# Designing a minibinder against a DUF952 protein

The target is a DUF952 domain-containing protein from the Terrabacteria group.

Target sequence: METYHRESAAAREAGITYHLVPVPVWEAAKSTEWYTPEAYEADGFIHCTNGIDQLVDVATMFYVADDREFRVLVLDVSSINSDIRYDDDGQLFPHIYGPLNTSAVVGEFAVSRLDDGTFLSINR

Starting binder: RSFREEFRKFEKFLERLIAFLSKHKKMDEILEFAREMLAEAEKDDPDDPDDPFSDPFFISLRDEILKYLRPII

Here is the predicted structure of the unmutated complex.
């Protein structure tokens, strides 16, 4: 099975998932009880990804032109108060249907980028 | 910015999309579509003002592909 499915299995076994957020958005929200991403109203859920290599590839497709710095949030799935669903076979993309309680964030780390905007998983 | 720069961004988007979809077994239909689009884009000369990819049509197409993918991701 491919790298993405291995990463997903590891994240699910560890009980975590990952969420990408621009630094200014997270800095404004992290001291509050509840967080929703900028596109939450349009999307209807919060995007998560069960793997760093997968997440940076998704980020590059959607955010390559966004020149802000980004953070990856590590979420403890059992601590998330809103409903979580998986719409895909590999359970690669958890979707949180509701605001995220910031108490579920158990870690965060920076994301490096190439000059062309490509997101990197270098600090592994 | 010029359509030439936006066309090169679209080609890069297709390359990234193909690499991403190649890692996902359940997205074969989208992968084949992306490969066909890249092959057509590589035939065109975005520096030629008569080139069909010299206008913003490809920007709309990129956005439609991303709109299709977004609820899955």
């Amino acid at each position: 099975m491919e790298t993405y499915h291995r990463e997903s299995a590891a994240a699910r076994e560890a009980g975590i998932t990952y969420h990408l957020v621009p630094v200014p958005v997270w800095e404004a929200a992290k001291s509050t009880e509840w967080y929703t991403p900028e596109a939450y109203e349009a999307d209807g859920f919060i995007h998560c990804t069960n793997g760093i290599d997968q997440l940076v590839d998704v980020a590059t497709m959607f955010y390559v032109a966004d020149d802000r710095e980004f953070r990856v949030l590590v979420l403890d799935v059992s601590s998330i108060n809103s409903d979580i669903r998986y719409d895909d076979d590999g359970q690669l993309f958890p979707h949180i249907y509701g605001p995220l309680n910031t108490s579920a964030v158990v870690g965060e780390f920076a994301v490096s980028r190439l000059d062309d905007g490509t997101f990197l998983s270098i600090n592994r | 910015r010029s359509f030439r720069e936006e066309f090169r961004k679209f080609e890069k988007f297709l390359e990234r999309l193909i690499a991403f979809l190649s890692k996902h077994k359940k997205m074969d239909e989208i992968l084949e579509f992306a490969r066909e689009m890249l092959a057509e884009a590589e035939k065109d000369d975005p520096d030629d003002p008569d080139d069909p990819f010299s206008d913003p049509f490809f920007i709309s197409l990129r956005d439609e592909i991303l709109k299709y993918l977004r609820p899955i991701i």

Every structure and outcome here comes from prediction, and no binding has been measured.

## The binder's C-terminus and the edges of the interface

What does p.Lys25Asn + p.Ile73Asn do to the starting binder? Its Lys25 forms a salt bridge with target Glu2, while its terminal Ile73 rests against target Val58, Phe62 and Phe93 and makes a backbone hydrogen bond to His95. The pair is predicted to be very harmful. No reliable binding pose emerges, perhaps because a polar amide suits that hydrophobic patch poorly, though the lost charge may also matter. The starting binder remains the parent, the best design so far, on which each step builds.

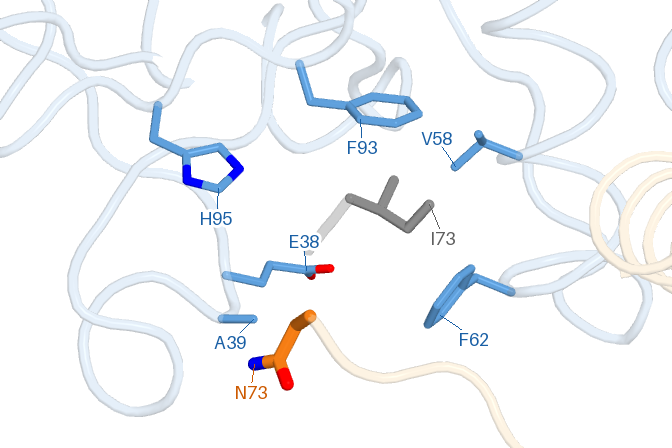
The p.Ile73Asn variant is laid onto the parent's pose near target Val58, Phe62, Phe93 and His95, with the old side chain gray, the new one orange and target residues blue. Dashes in these pictures mark polar contacts in a single prediction; the description keeps to bonds found in a majority of the models.

How does p.Arg16His + p.Ile72Met fare? Binder Arg16 lies against target Thr60, pairs with Asp116 and hydrogen-bonds to Thr118, whereas Ile72 only grazes target Phe93 and His95. The variant underperforms in silico and is dropped. Its placement is uncertain. Histidine, shorter and mostly uncharged, may be unable to replace arginine, but methionine could share the blame.

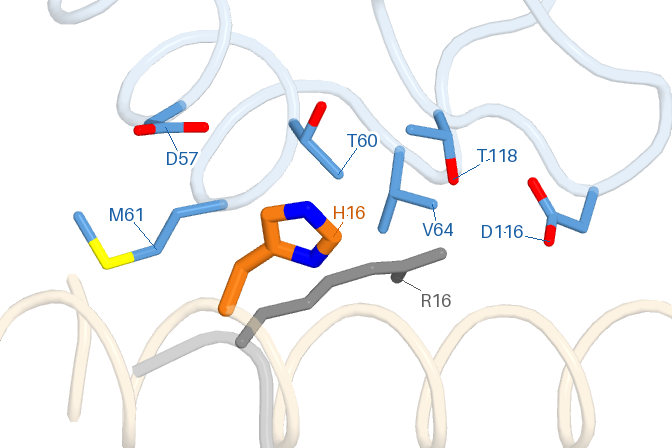
The p.Arg16His edit is shown near target Thr60, Asp116 and Thr118.

What about p.Leu17Val + p.Arg70Tyr? Binder Leu17 contacts target Met61, and Arg70 lies against target Phe62 and Asp43, forming a salt bridge with the latter. This step is predicted to be strongly deleterious, so the parent stays. The model finds no dependable pose. Valine has less reach than leucine and a weaker taste for helices, and tyrosine has no positive charge, so either could be responsible.

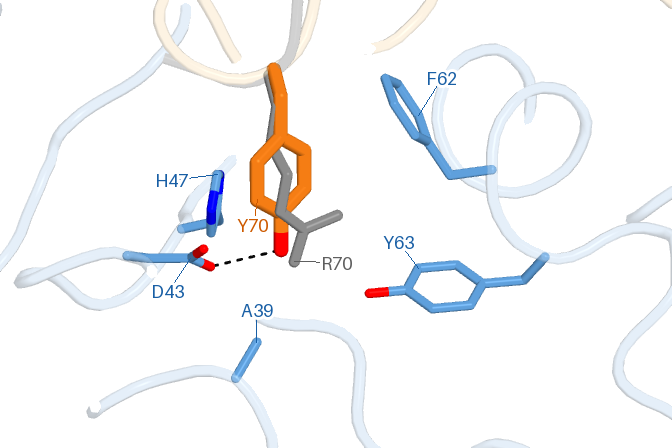
The p.Arg70Tyr edit is shown near target Asp43, His47 and Phe62.

How does the interface respond to p.Lys26Tyr + p.Leu66Val? Binder Lys26 touches target Asp89 and pairs with its charge, and Leu66 sits against target Met61 and Phe62. The edits are predicted to be neutral and are not kept. Tyr26 still touches Asp89 without the salt bridge, and Val66 reaches only Phe62. Unless the effects cancel, neither lost contact seems essential.

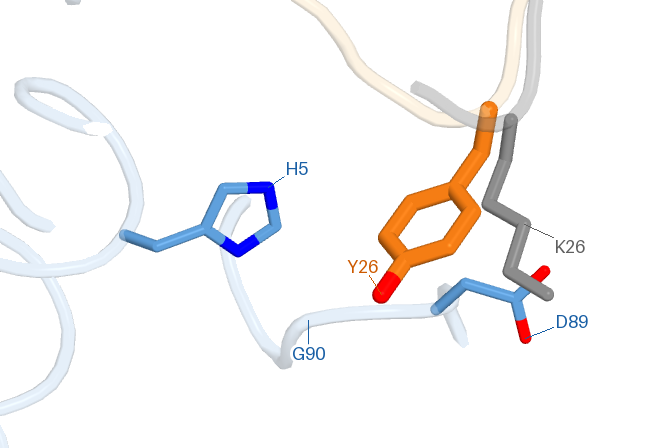
The p.Lys26Tyr edit is shown near target His5, Asp89 and Gly90.

## Around the target's Tyr4 and Phe93

What follows from p.His24Tyr, where the binder's histidine lies against target Tyr4 and Phe93? The variant outperforms the parent in silico by a wide margin and takes its place. Tyr24 keeps both neighbors and also reaches target Leu92. A larger aromatic ring probably covers this hydrophobic surface more fully, and because the edit comes alone, the gain belongs to it.

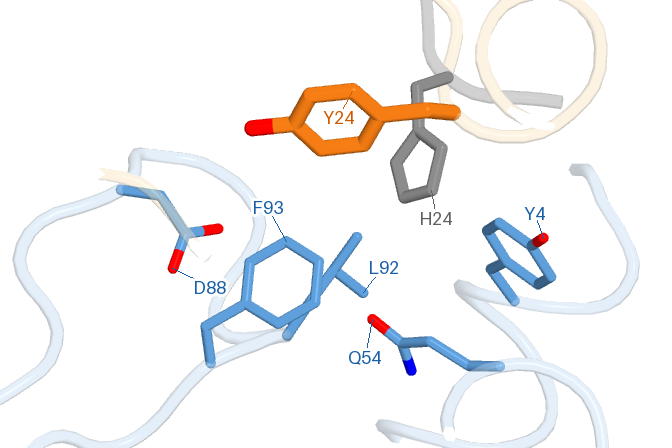
The p.His24Tyr edit is shown near target Tyr4, Leu92 and Phe93.

Does p.Ile73Val make a difference? In the new parent, binder Ile73 touches target Val58 and Phe93, and its backbone bonds to His95. The edit is predicted to be harmless but brings no gain, and it is set aside. Valine preserves these contacts and also meets target Phe62, suggesting that either branched hydrophobic residue fits.

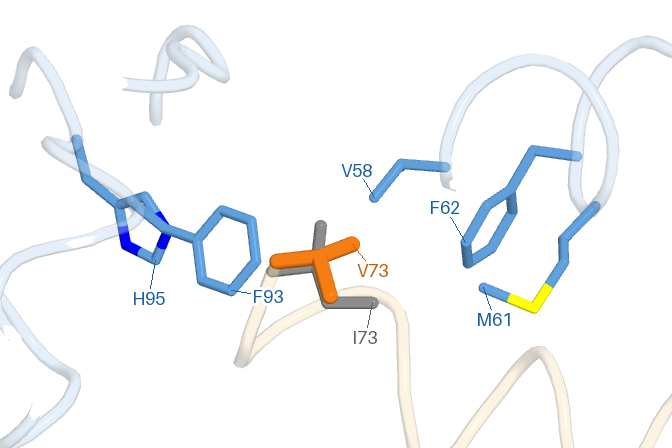
The p.Ile73Val edit is shown near target Val58, Phe62, Phe93 and His95.

What happens with p.Tyr24Phe + p.Arg70Trp? Binder Tyr24 contacts target Tyr4, Leu92 and Phe93, while Arg70 contacts target Phe62 and pairs with Asp43. The variant underperforms badly in silico and is discarded. Phe24 retains the same neighbors, and binder Lys26 gains contact with target Asp89. Trp70 touches Phe62 and hydrogen-bonds to target Asp43 and His47, but the salt bridge is gone. Both aromatic replacements of Arg70 accompany large losses, which points toward its charge, although the missing hydroxyl at binder position 24 cannot be cleared.

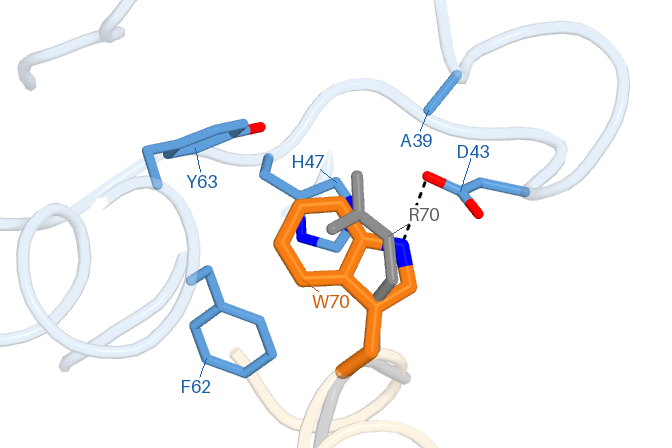
The p.Arg70Trp edit is shown near target Asp43, His47 and Phe62.

## Along the binder's helices and loops

How does the binder take p.Tyr68Glu + p.Pro71Lys? In its third helix, Tyr68 has no consistent target partner, and Pro71 just brushes target Phe45 and His95. The combination is predicted to be very harmful and is not adopted. No trustworthy pose results, and the old contacts do not explain why. Tyr68 might support the binder's own fold.

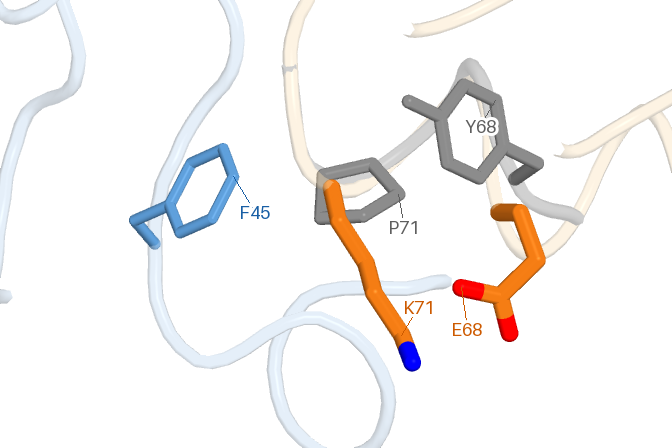
The p.Pro71Lys + p.Tyr68Glu edits are shown with target Phe45.

What is the effect of p.Asp47Asn, at a binder loop residue with no lasting target contact? It is predicted to be neutral, and the parent is retained. Asn47 also stays clear of the target, so the charge here probably matters little.

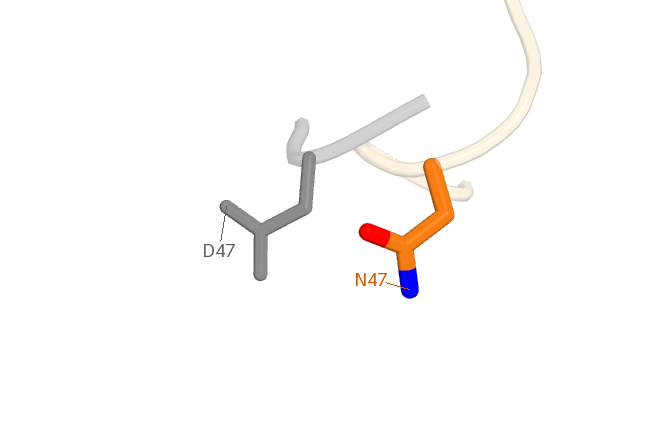
The p.Asp47Asn edit is shown with the old binder laid onto the new pose and no target residue close enough to draw.

What comes of p.Leu17Gly + p.Lys23Trp? Binder Leu17 rests on target Met61, and Lys23 touches target Tyr4 while pairing with Asp57. The step is predicted to be severely deleterious and goes no further. The complex has no convincing pose. Glycine removes a hydrophobic side chain and tends to loosen helices, while tryptophan trades a charge for bulk, and either could cause the loss.

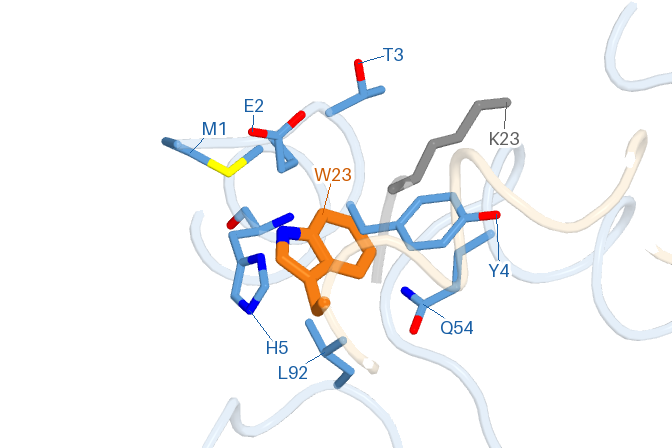
The p.Lys23Trp variant is laid onto the parent's pose near target Tyr4, Gln54 and Leu92.

How does p.Ile72Val + p.Ile73Val compare? Binder Ile72 skims target Phe93 and His95, and Ile73 contacts target Val58 and Phe93, with its backbone bonded to His95. The pair is predicted to be helpful and becomes the parent. Val72 remains peripheral, while Val73 again adds target Phe62. Since p.Ile73Val alone is neutral, the gain seems to need Val72, by itself or in combination. Smaller side chains may let the terminus settle more comfortably.

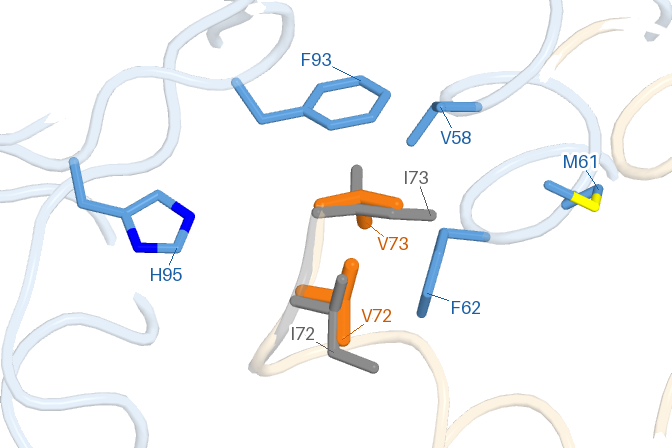
The p.Ile73Val + p.Ile72Val edits are shown near target Val58, Phe62, Phe93 and His95.

Where does p.Lys26Leu + p.Pro71Lys lead? Binder Lys26 touches and pairs with target Asp89, and Pro71 lightly contacts target Phe45 and His95. This variant outperforms the parent in silico, and both edits carry forward. Leu26 has no stable target contact, and Lys71 stays marginal, but the binder's first helix changes partners. Its Phe13 gains target Met61, its Arg16 leaves target Thr60 and Thr118 for Val64, and its Phe20 exchanges target Tyr4 for Asp57.

That adjustment may explain the gain, as may relieving the third helix of a proline, but neither edit can be credited alone. Lys71 is evidently acceptable here, which casts suspicion on p.Tyr68Glu in the earlier pairing.

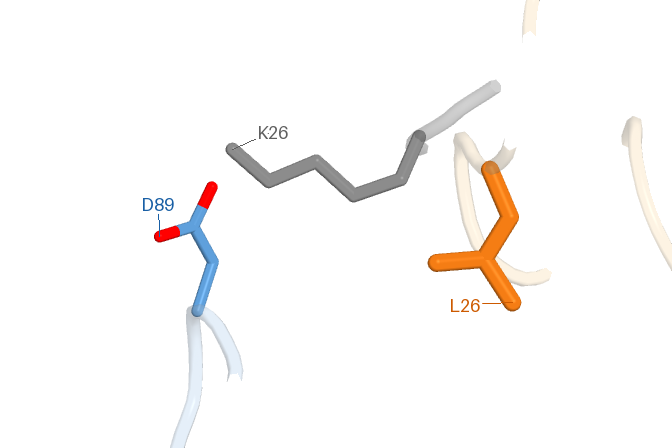
The p.Lys26Leu edit is shown with target Asp89.

Does p.Asp28Pro + p.Pro56Glu change anything? These residues, in the binder's second and third helices, have no regular contact with the target. The edits are predicted to be harmless, with no advantage, and are left behind. Neither new residue engages the target. Binder Arg70 gains a hydrogen bond to target His47 and loses its packing against Asp43, apparently at no net cost.

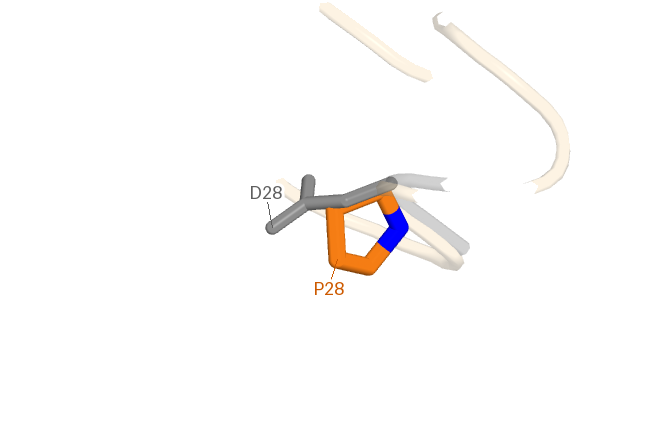
The p.Asp28Pro edit is shown with no target residue close enough to draw.

## The binder's first helix and the target's Met61

What does p.Leu17Ala + p.Phe53Asp do? Binder Leu17 lies against target Met61, while Phe53, in a loop, has no persistent target partner. The variant underperforms in silico, leaving the parent in place. Ala17 still touches Met61 and Asp53 stays away from the target, but binder Arg70 no longer nestles against target Asp43 and His47. Alanine may be too small to seat the interface properly.

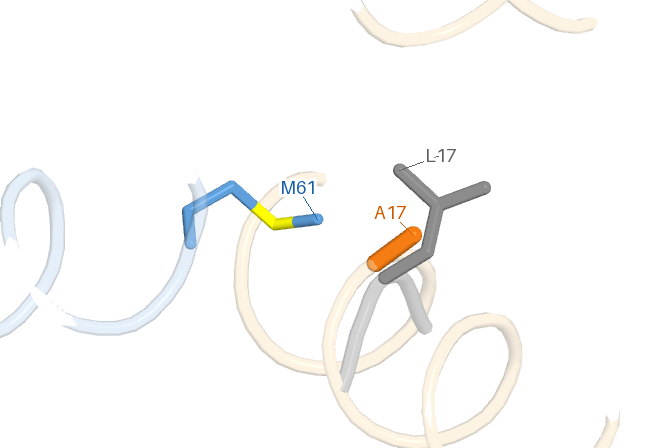
The p.Leu17Ala edit, from the variant that also carries p.Phe53Asp, is shown with target Met61.

And p.Leu17Ala alone, at that same contact with target Met61? It is predicted to be strongly deleterious and is rejected. Ala17 still reaches Met61, yet binder Leu66 loses that partner, and Arg70 again loses its packing against target Asp43 and His47. Leucine's bulk probably helps position both binder helices, consistent with the losses in the variants carrying valine or glycine here. The contacts do not explain why the loss is milder alongside p.Phe53Asp.

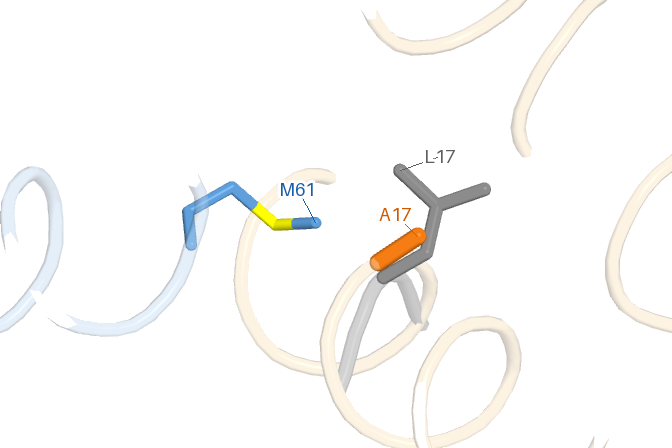
The single p.Leu17Ala edit is shown with target Met61.

How does p.Phe13Tyr + p.Arg16Thr turn out? Binder Phe13 contacts target Met61, and Arg16 contacts target Val64. The pair is predicted to be very harmful and is not retained. Tyr13 now only grazes Met61, and Thr16 touches Met61 instead of Val64. The added hydroxyl may suit this hydrophobic spot poorly, or threonine, like histidine earlier, may lack arginine's reach.

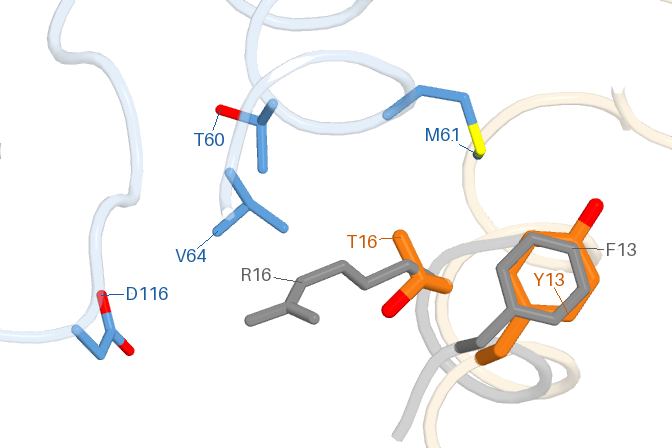
The p.Arg16Thr + p.Phe13Tyr edits are shown near target Thr60, Met61, Val64 and Asp116.

What about p.Ile18Val + p.Ser22Lys, at two residues of the binder's first helix with no sustained target contact? The variant underperforms in silico, so the parent stands. Neither replacement engages the target, leaving the loss unexplained by contacts, though a change in the binder's internal packing is possible.

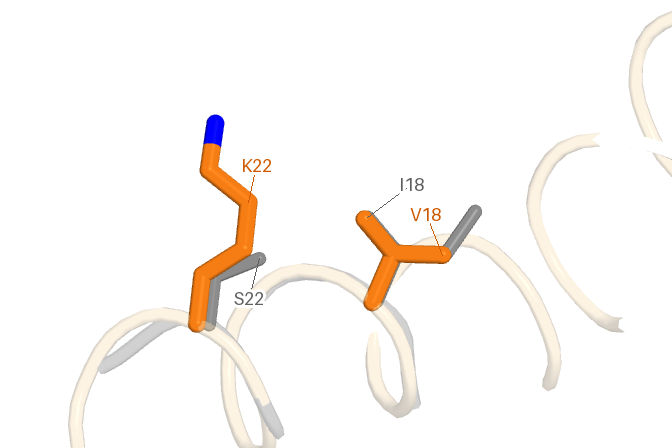
The p.Ile18Val + p.Ser22Lys edits are shown with no target residue close enough to draw.

## The resulting complex

The best design carries p.His24Tyr + p.Lys26Leu + p.Pro71Lys + p.Ile72Val + p.Ile73Val. It far outperforms the starting binder in silico, and its interface is modelled with confidence.

Final binder: RSFREEFRKFEKFLERLIAFLSKYKLMDEILEFAREMLAEAEKDDPDDPDDPFSDPFFISLRDEILKYLRKVV

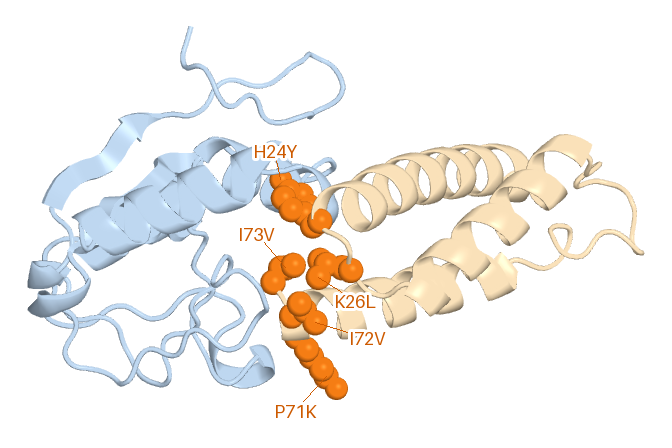
The whole final complex is shown with the target pale blue, the binder pale orange and side chains that differ from the start as orange spheres.

## What this target wants

The predictions favor hydrophobic coverage of the target's helical Val58, Met61 and Phe62. Binder Phe13, Leu17, Phe20 and Leu66 surround Met61, while Leu66 and Leu69 meet Phe62. Leucine at binder position 17 has the most direct support. At the terminus, binder Val73 touches target Val58, Phe62 and Phe93 and bonds through its backbone to His95, and it does best with valine at position 72.

Tyrosine at binder position 24 gives the clearest single gain. In the final model it lies against target Tyr4, Gln54 and Asp57 and hydrogen-bonds to Asp57, so its hydroxyl may count as well as its ring. The predictions also favor keeping binder Lys23 and Arg70 opposite target Asp57 and Asp43, and long Arg16 beside target Val64, although these are only ever edited in pairs. The salt bridge to target Asp89 appears dispensable.

Above all, the predictions argue against shrinking binder Leu17. With less certainty, they disfavor aromatics in place of binder Lys23 or Arg70, a polar side chain at position 73 and glutamate at position 68. Positions that make no target contact also deserve care, since editing them can still weaken predicted binding.